Substitutions in an antibody Fv against the NF-κB p105 death domain

A proline flanked by an isoleucine and an aspartate marked the loop at the center of this site on the death domain of human NF-κB p105 (UniProt P19838). All structures and binding effects described here were computed, and none was measured in an experiment.

Target sequence: QGDMKQLAEDVKLQLYKLLEIPDPDKNWATLAQKLGLGILNNAFRLSPAPSKTLMDNYEVSGGTVRELVEALRQMGYTEAIEVIQAAS

Starting Fv: VH: QVQLVESGGGVVQPGRSLRLSCAASGFTFSDYLMIWVRQAPGKGLEWVAPILQDGSIKYHADSVKGRFTISRDNSKITLYLQMNSLRTEDTAVYYCARWWSQSDAFDIWGQGTLVTVSS VL: DIVMTQSPLSLTVTPGEPASISCRSSQSLLHKQGFNYLDWYLQKPGQSPQVLISYGSYRASGVPDRFSGSGSGTDFTLKISRVEAEDVGVYYCMQAVKRPYTFGPGTKVDIR

The predicted pose of the binder on its target:
Amino acid sequence: QGDMKQLAEDVKLQLYKLLEIPDPDKNWATLAQKLGLGILNNAFRLSPAPSKTLMDNYEVSGGTVRELVEALRQMGYTEAIEVIQAAS
Amino acid sequence: QVQLVESGGGVVQPGRSLRLSCAASGFTFSDYLMIWVRQAPGKGLEWVAPILQDGSIKYHADSVKGRFTISRDNSKITLYLQMNSLRTEDTAVYYCARWWSQSDAFDIWGQGTLVTVSS
Amino acid sequence: DIVMTQSPLSLTVTPGEPASISCRSSQSLLHKQGFNYLDWYLQKPGQSPQVLISYGSYRASGVPDRFSGSGSGTDFTLKISRVEAEDVGVYYCMQAVKRPYTFGPGTKVDIR
């Protein structure tokens, strides 16, 4: 059970959209790398919903919101951090 | 059917303004990042400006920064490009396009609208 | 800005024969997360661009398998195994690794 279950579904949906932009420094593939899931990036790419698949995998593996925010901070993705923190 | 239709192009003198529109249909517009791309006559394509689904994040190419502003109105299902202080080098066909993560590309493009800036 | 070049700039092909287009970038398009951010687009005469290939090598939905992309880093190739009449147009590579995103100059493909 990770902290990720405490994020509301609408917050998760906002995060998915923010991670599916054409900016490689702020996309799902870079987030996956920062979260230690980079080896799965080819599988995420093949998914119809790469951000959701990444986030589901992270949640199932016991990932925490704190680690997610730190990864987003290392990416410089202030907008994504604000979405999470506004909900907490 | 999924469709994007640009309008608002025309002939204008340098220094004037135009506003381009891109009307969308056949998909949930608010779910998609949108972009303007332009093509000068006989030249290649140039990325102008993208905008996030809710309009909260915008970028502009350096060649148009400070002069052009991308925006969207999701309730009217329309993308906009406000073009101020037009220059002759802004003469181009302007396309709008949709980003779709499943196709991992700008997968739908409009037919384009021509902007001619000349004295 | 990352400069994109293409070779050749123009190509005339006998129908049914293969075509090969080279795209080269002034900086690597391979991101740290392992993907090449290189797309290929086709602009048919009088039409808007359409996507063919993403990430250097992955065909977009609905694109025939006679189109293939390869390469990594700074050198990329688009191949058409057997050119058909509907393949006539200008082919552009585009990098999306670093803003401003830039296109190559285009390669015009025509049939003899």
């Amino acid at each position: 059970q990770g902290d990720m279950k405490q994020l509301a579904e609408d917050v998760k949906l906002q995060l998915y959209k923010l991670l599916e932009i054409p900016d490689p420094d702020k996309n799902w593939a870079t987030l996956a790398q920062k979260l230690g899931l980079g080896i799965l990036n080819n599988a995420f790419r093949l998914s119809p919903a790469p951000s959701k698949t990444l986030m589901d995998n992270y949640e199932v593996s016991g990932g925490t919101v704190r680690e997610l925010v730190e990864a987003l901070r290392q990416m410089g993705y202030t907008e994504a951090i604000e979405v999470i923190q506004a909900a907490s | 059917q999924v469709q994007l239709v640009e309008s608002g192009g025309g002939v204008v003198q340098p220094g004037r303004s135009l506003r381009l529109s891109c009307a969308a249909s056949g998909f949930t517009f608010s779910d998609y990042l949108m972009i303007w791309v332009r093509q000068a006559p006989g030249k290649g394509l140039e990325w102008v400006a993208p905008i996030l689904q809710d309009g909260s994040i915008k970028y502009h190419a350096d060649s148009v920064k400070g002069r052009f502003t991308i925006s969207r109105d999701n309730s009217k299902i329309t993308l906009y490009l406000q073009m101020n202080s037009l220059r002759t080098e802004d003469t181009a066909v302007y396309y709008c396009a949709r980003w779709w993560s499943q196709s991992d590309a700008f997968d739908i493009w409009g037919q384009g609208t021509l902007v001619t800036v000349s004295s | 800005d990352i400069v994109m070049t293409q070779s050749p700039l123009s190509l005339t092909v006998t129908p049914g024969e293969p075509a090969s287009i080279s795209c080269r970038s002034s900086q690597s398009l391979l991101h740290k997360q392992g993907f090449n951010y290189l797309d290929w687009y086709l602009q048919k005469p009088g039409q808007s661009p359409q996507v063919l290939i993403s990430y250097g090598s992955y065909r977009a939905s609905g694109v025939p398998d006679r189109f293939s992309g390869s390469g990594s880093g700074t050198d990329f190739t688009l191949k058409i195994s057997r050119v058909e009449a509907e393949d006539v147009g200008v082919y552009y590579c585009m990098q999306a690794v670093k803003r401003p995103y830039t296109f190559g100059p285009g390669t015009k493909v025509d049939i003899r």

Numbering runs sequentially along each chain, and antibody residues are labeled heavy or light. At the start, that proline, target Pro22, lay against heavy Leu33, heavy Trp99 and light Tyr101.

1. Light K32I was predicted to be very harmful. In CDR-L1, the lysine's backbone had hydrogen-bonded to target Gln33, whereas the isoleucine variant could not be placed reliably. A β-branched residue may have suited the loop poorly.

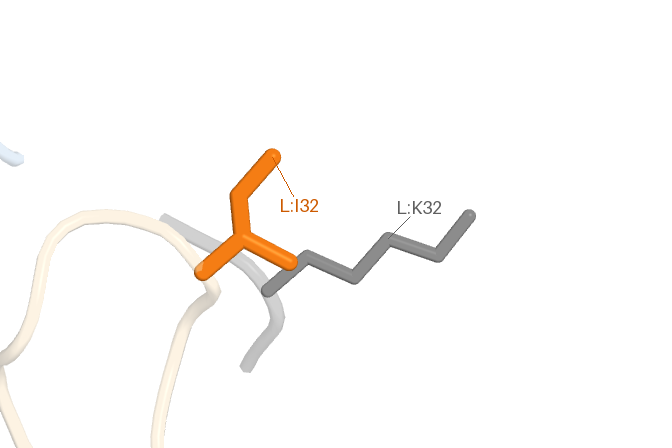
Light K32I, with the old side chain gray and the new one orange; target residues, blue in close-ups, are too distant to appear here. In every panel, a dashed line is a polar contact in that particular model; the discussion ignores those that don't recur across predictions.

2. Light Q33H came out level in the prediction and was not kept. The CDR-L1 glutamine had rested against target Ala29, Thr30 and Gln33, hydrogen-bonding to Thr30. Histidine retained the Ala29 contact and hydrogen bonding to Thr30 while reaching target Pro24, suggesting that either polar side chain could serve.

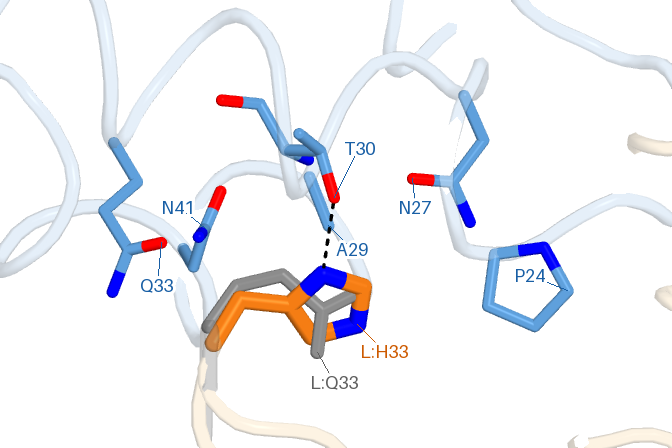
Light Q33H among target Pro24, Ala29, Thr30 and Gln33.

3. The calculation strongly disfavored light K32W. In place of the lysine's backbone bond to target Gln33, there was again no dependable arrangement. Two differently shaped hydrophobic residues had now failed, so the position may need lysine's charge or flexibility.

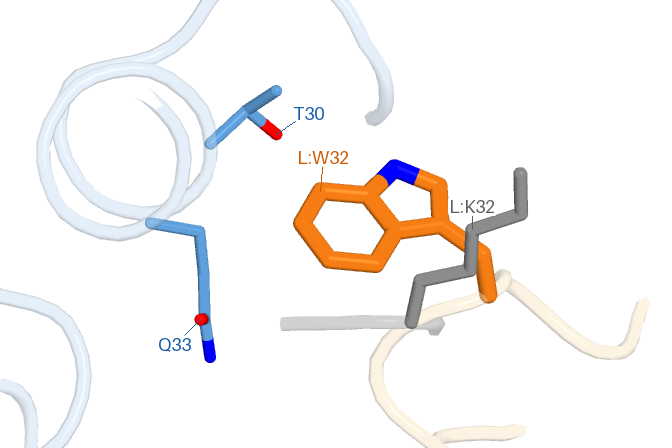
Light K32W beside target Thr30 and Gln33.

4. Heavy Q53Y came out far behind in the prediction. This CDR-H2 glutamine had only grazed target Lys17, yet tyrosine left the whole complex uncertain. So slight a contact did not explain the loss, although the ring may have been too bulky.

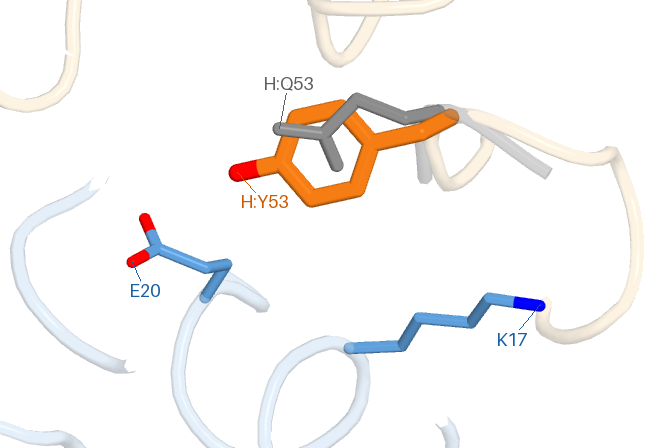
Heavy Q53Y with target Lys17 and Glu20, the old binder superimposed on the new pose.

5. Heavy I57K was predicted to be helpful and entered the working design. The CDR-H2 isoleucine had made no consistent contact, and the lysine lay near target Lys26. Like charges repel, so the modelled contacts did not account for the gain.

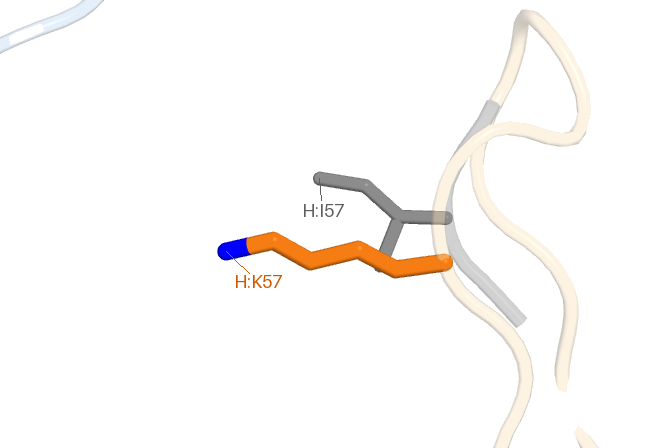
Heavy I57K in superposition, with no target residue near enough to draw.

6. Light Y55L was predicted to be harmless but offered no advantage, and tyrosine stayed. Both side chains leaned on target Arg45 from CDR-L2, although several contacts shifted elsewhere. Packing against this arginine apparently did not require an aromatic ring at this position.

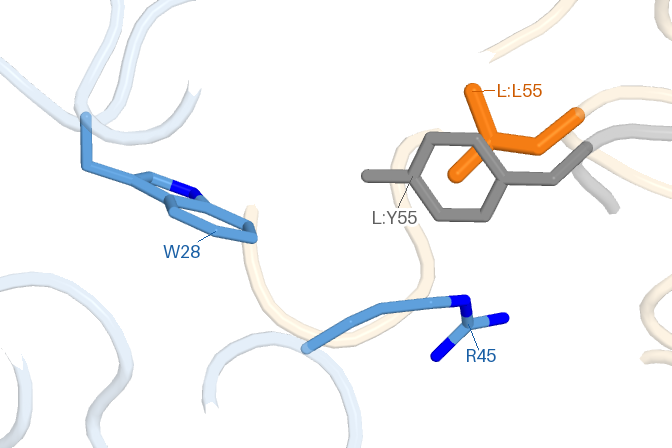
Light Y55L next to target Trp28 and Arg45.

7. Heavy Q102G was strongly favored by the calculation and was carried forward. The CDR-H3 glutamine had touched target Ser47 and hydrogen-bonded to the backbone of Leu46 and Ser47; glycine merely brushed target Trp28, Arg45 and Pro50. Its neighbors gained, however: heavy Trp100 met target Pro48, and the backbone of heavy Ser101 bonded to target Trp28. Removing the side chain probably let the loop settle into a fit worth more than the lost bonds.

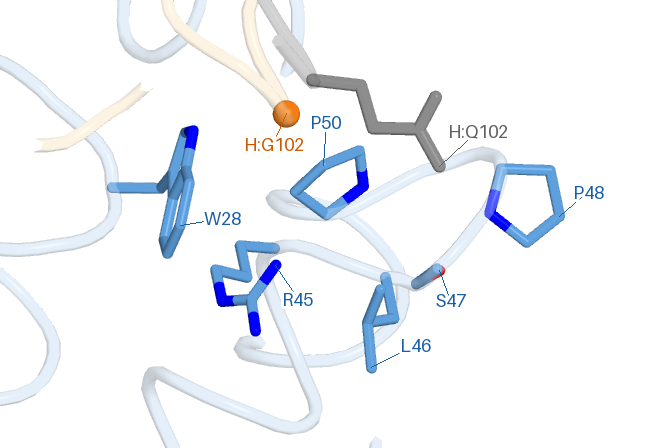
Heavy Q102G with target Trp28, Arg45, Leu46, Ser47, Pro48 and Pro50.

8. Heavy L33K + light V97W fell far behind the working design in the prediction. The CDR-H1 leucine had packed against target Pro22, and the CDR-L3 valine had lightly touched target Pro24. The variant gave no trustworthy complex. A charge beside a nonpolar proline ring or crowding by tryptophan could have been responsible, but the round did not separate them.

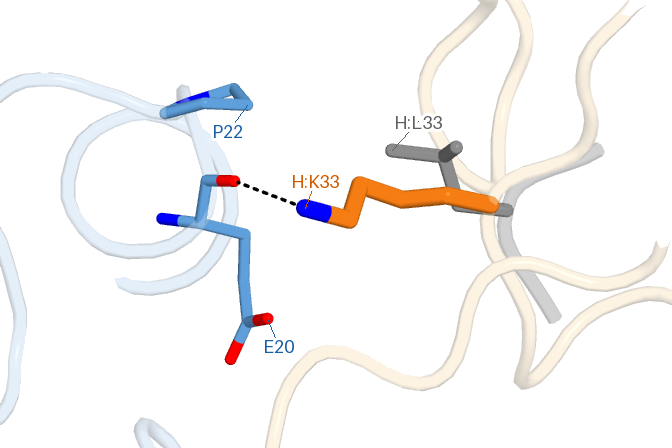
Heavy L33K in superposition, near target Glu20 and Pro22.

9. Heavy W99R + light Y37W was predicted to be severely harmful. The CDR-H3 tryptophan had covered target Glu20, Ile21 and Pro22, while the CDR-L1 tyrosine had contacted target Pro24 and hydrogen-bonded to Asn27. Neither replacement could be positioned with confidence. Two supports for the same target loop had changed together, leaving their shares of the damage unknown.

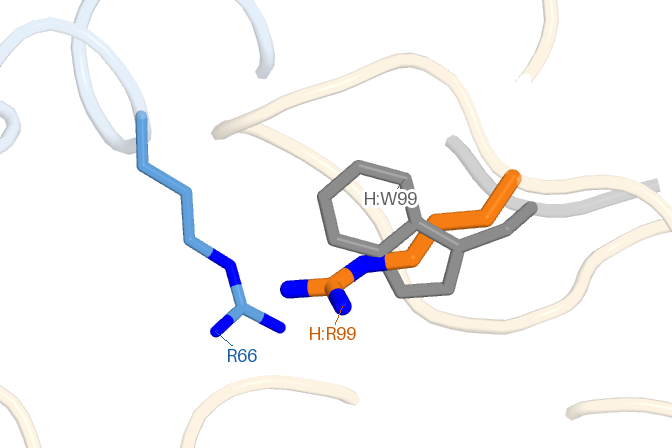
Heavy W99R with target Arg66, the old binder overlaid on the new pose.

10. The calculation was indifferent to heavy L33V + heavy K57Y, and the pair was set aside. Valine preserved leucine's contact with target Pro22. Heavy Lys57 had by now formed a salt bridge with target Glu79, whereas tyrosine found no lasting partner. Heavy Lys58 took over that bridge, which may have offset the loss.

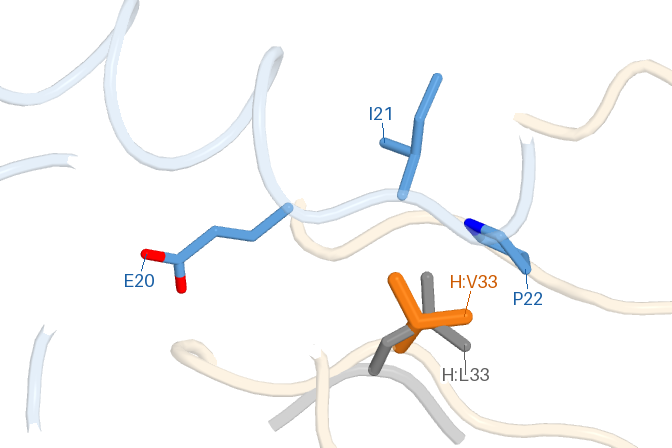
Heavy L33V facing target Glu20, Ile21 and Pro22.

11. Heavy L33A + heavy P50Y came out ahead in the prediction, and both joined the working design. Alanine, like leucine, touched target Pro22. The CDR-H2 proline had made no steady contact, but tyrosine packed against target Pro22 and hydrogen-bonded to its backbone, while light Tyr101 gave up its own packing there. Aromatic rings pair well with proline, and alanine may have made room for this one, though neither substitution was tested alone.

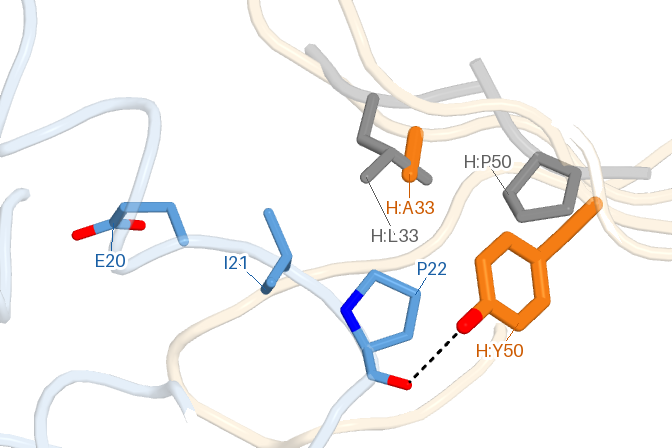
Heavy L33A + heavy P50Y around target Glu20, Ile21 and Pro22.

12. Heavy W100M + light R99N was disfavored by the calculation. The CDR-H3 tryptophan had lain against target Pro48 and Pro50, and the CDR-L3 arginine had skimmed target Pro22 and Asp23. Neither new residue held a contact, and heavy Tyr50 lost its hydrogen bond to target Pro22. Losing a broad ring against two prolines was a plausible cost, but the light substitution may also have contributed.

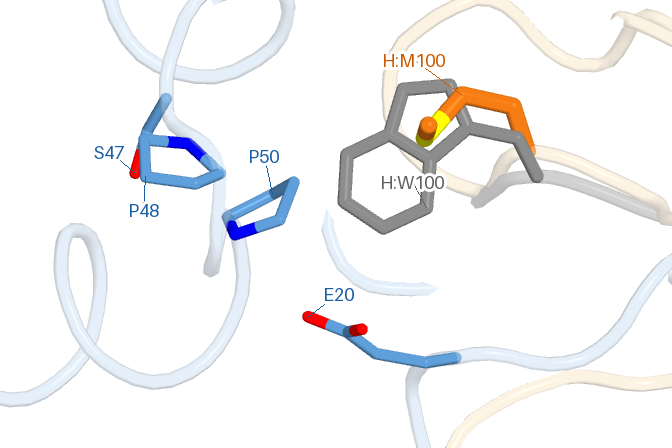
Heavy W100M with target Glu20, Ser47, Pro48 and Pro50.

13. The prediction put heavy G102M + light Y101F far behind. Methionine packed against target Pro50, which glycine had only brushed, while heavy Trp100 lost both its proline contacts and heavy Ser101 its backbone bond to target Trp28. In CDR-L3, phenylalanine touched target Pro22 but lacked tyrosine's hydrogen bond to that residue's backbone. Renewed crowding of CDR-H3, the missing hydroxyl, or both could explain the result.

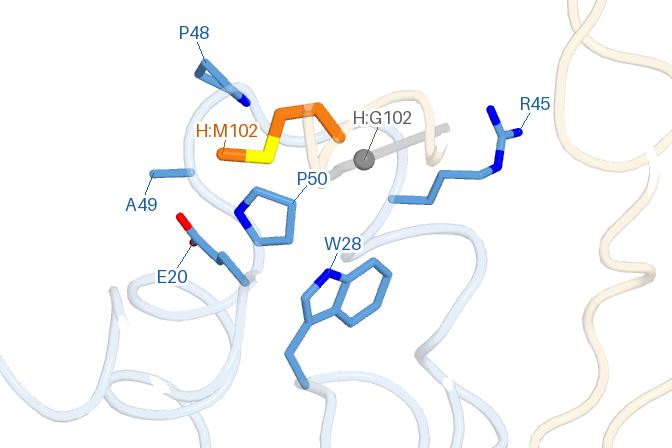
Heavy G102M amid target Trp28, Arg45, Pro48 and Pro50.

14. Light Y37W, on its own, was strongly disfavored by the calculation. Tyrosine's packing with target Pro24 and hydrogen bond to Asn27 gave way to a complex that could not be modelled reliably. The larger indole probably could not reproduce that geometry. This substitution might therefore have sufficed to spoil round 9, leaving the effect of heavy W99R unresolved.

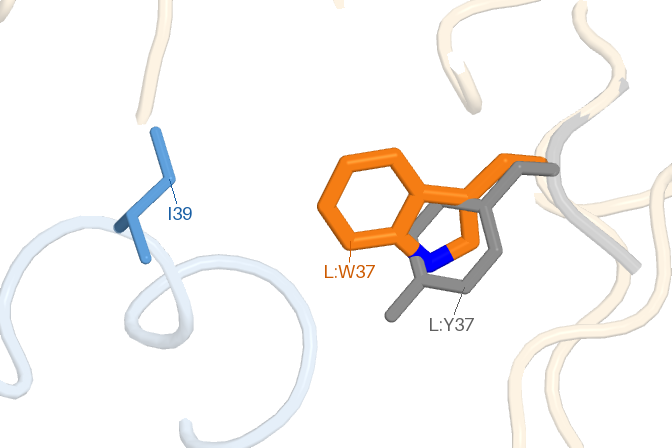
Light Y37W with target Ile39, the old binder overlaid on the new pose.

The best design overall was that of round 11, carrying heavy L33A + P50Y + I57K + Q102G and an unchanged light chain. It came out far ahead of the start in the prediction, with a confidently modelled interface.

Final Fv: VH: QVQLVESGGGVVQPGRSLRLSCAASGFTFSDYAMIWVRQAPGKGLEWVAYILQDGSKKYHADSVKGRFTISRDNSKITLYLQMNSLRTEDTAVYYCARWWSGSDAFDIWGQGTLVTVSS VL: DIVMTQSPLSLTVTPGEPASISCRSSQSLLHKQGFNYLDWYLQKPGQSPQVLISYGSYRASGVPDRFSGSGSGTDFTLKISRVEAEDVGVYYCMQAVKRPYTFGPGTKVDIR

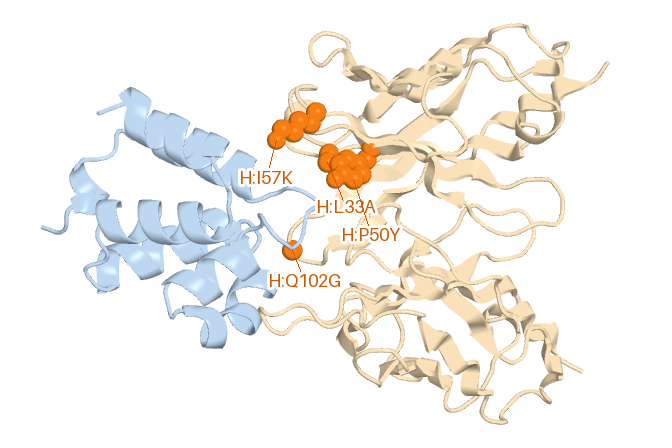
The whole final complex, with the target pale blue, the binder pale orange and the side chains that differ from the start as orange spheres.

Against this target, the predictions favored an aromatic enclosure for target Pro22: heavy Tyr50 and Trp99 beside a small heavy Ala33, with heavy Tyr50 and light Tyr101 bonding to the proline's backbone. They also favored glycine at heavy 102, which appeared to let heavy Trp100 reach target Pro48 and Pro50 and heavy Ser101 bond to target Trp28. Lysine was preferred to isoleucine at heavy 57, although its eventual bridge to target Glu79 seemed replaceable.

On the light chain, the favored design kept Tyr37 against target Pro24 and Asn27. Light His31, Phe35 and Tyr58, never varied, extended the interface from target Pro24 to Arg45. Light 33 accepted glutamine or histidine, and light 55 tyrosine or leucine.

The calculations argued against bulky hydrophobic residues at light 32, tyrosine at heavy 53 and tryptophan at light 37. With less certainty, because these were tested only in pairs, they also discouraged placing positive charge at heavy 33 or 99, replacing heavy Trp100, putting methionine at heavy 102 and removing the hydroxyl of light Tyr101.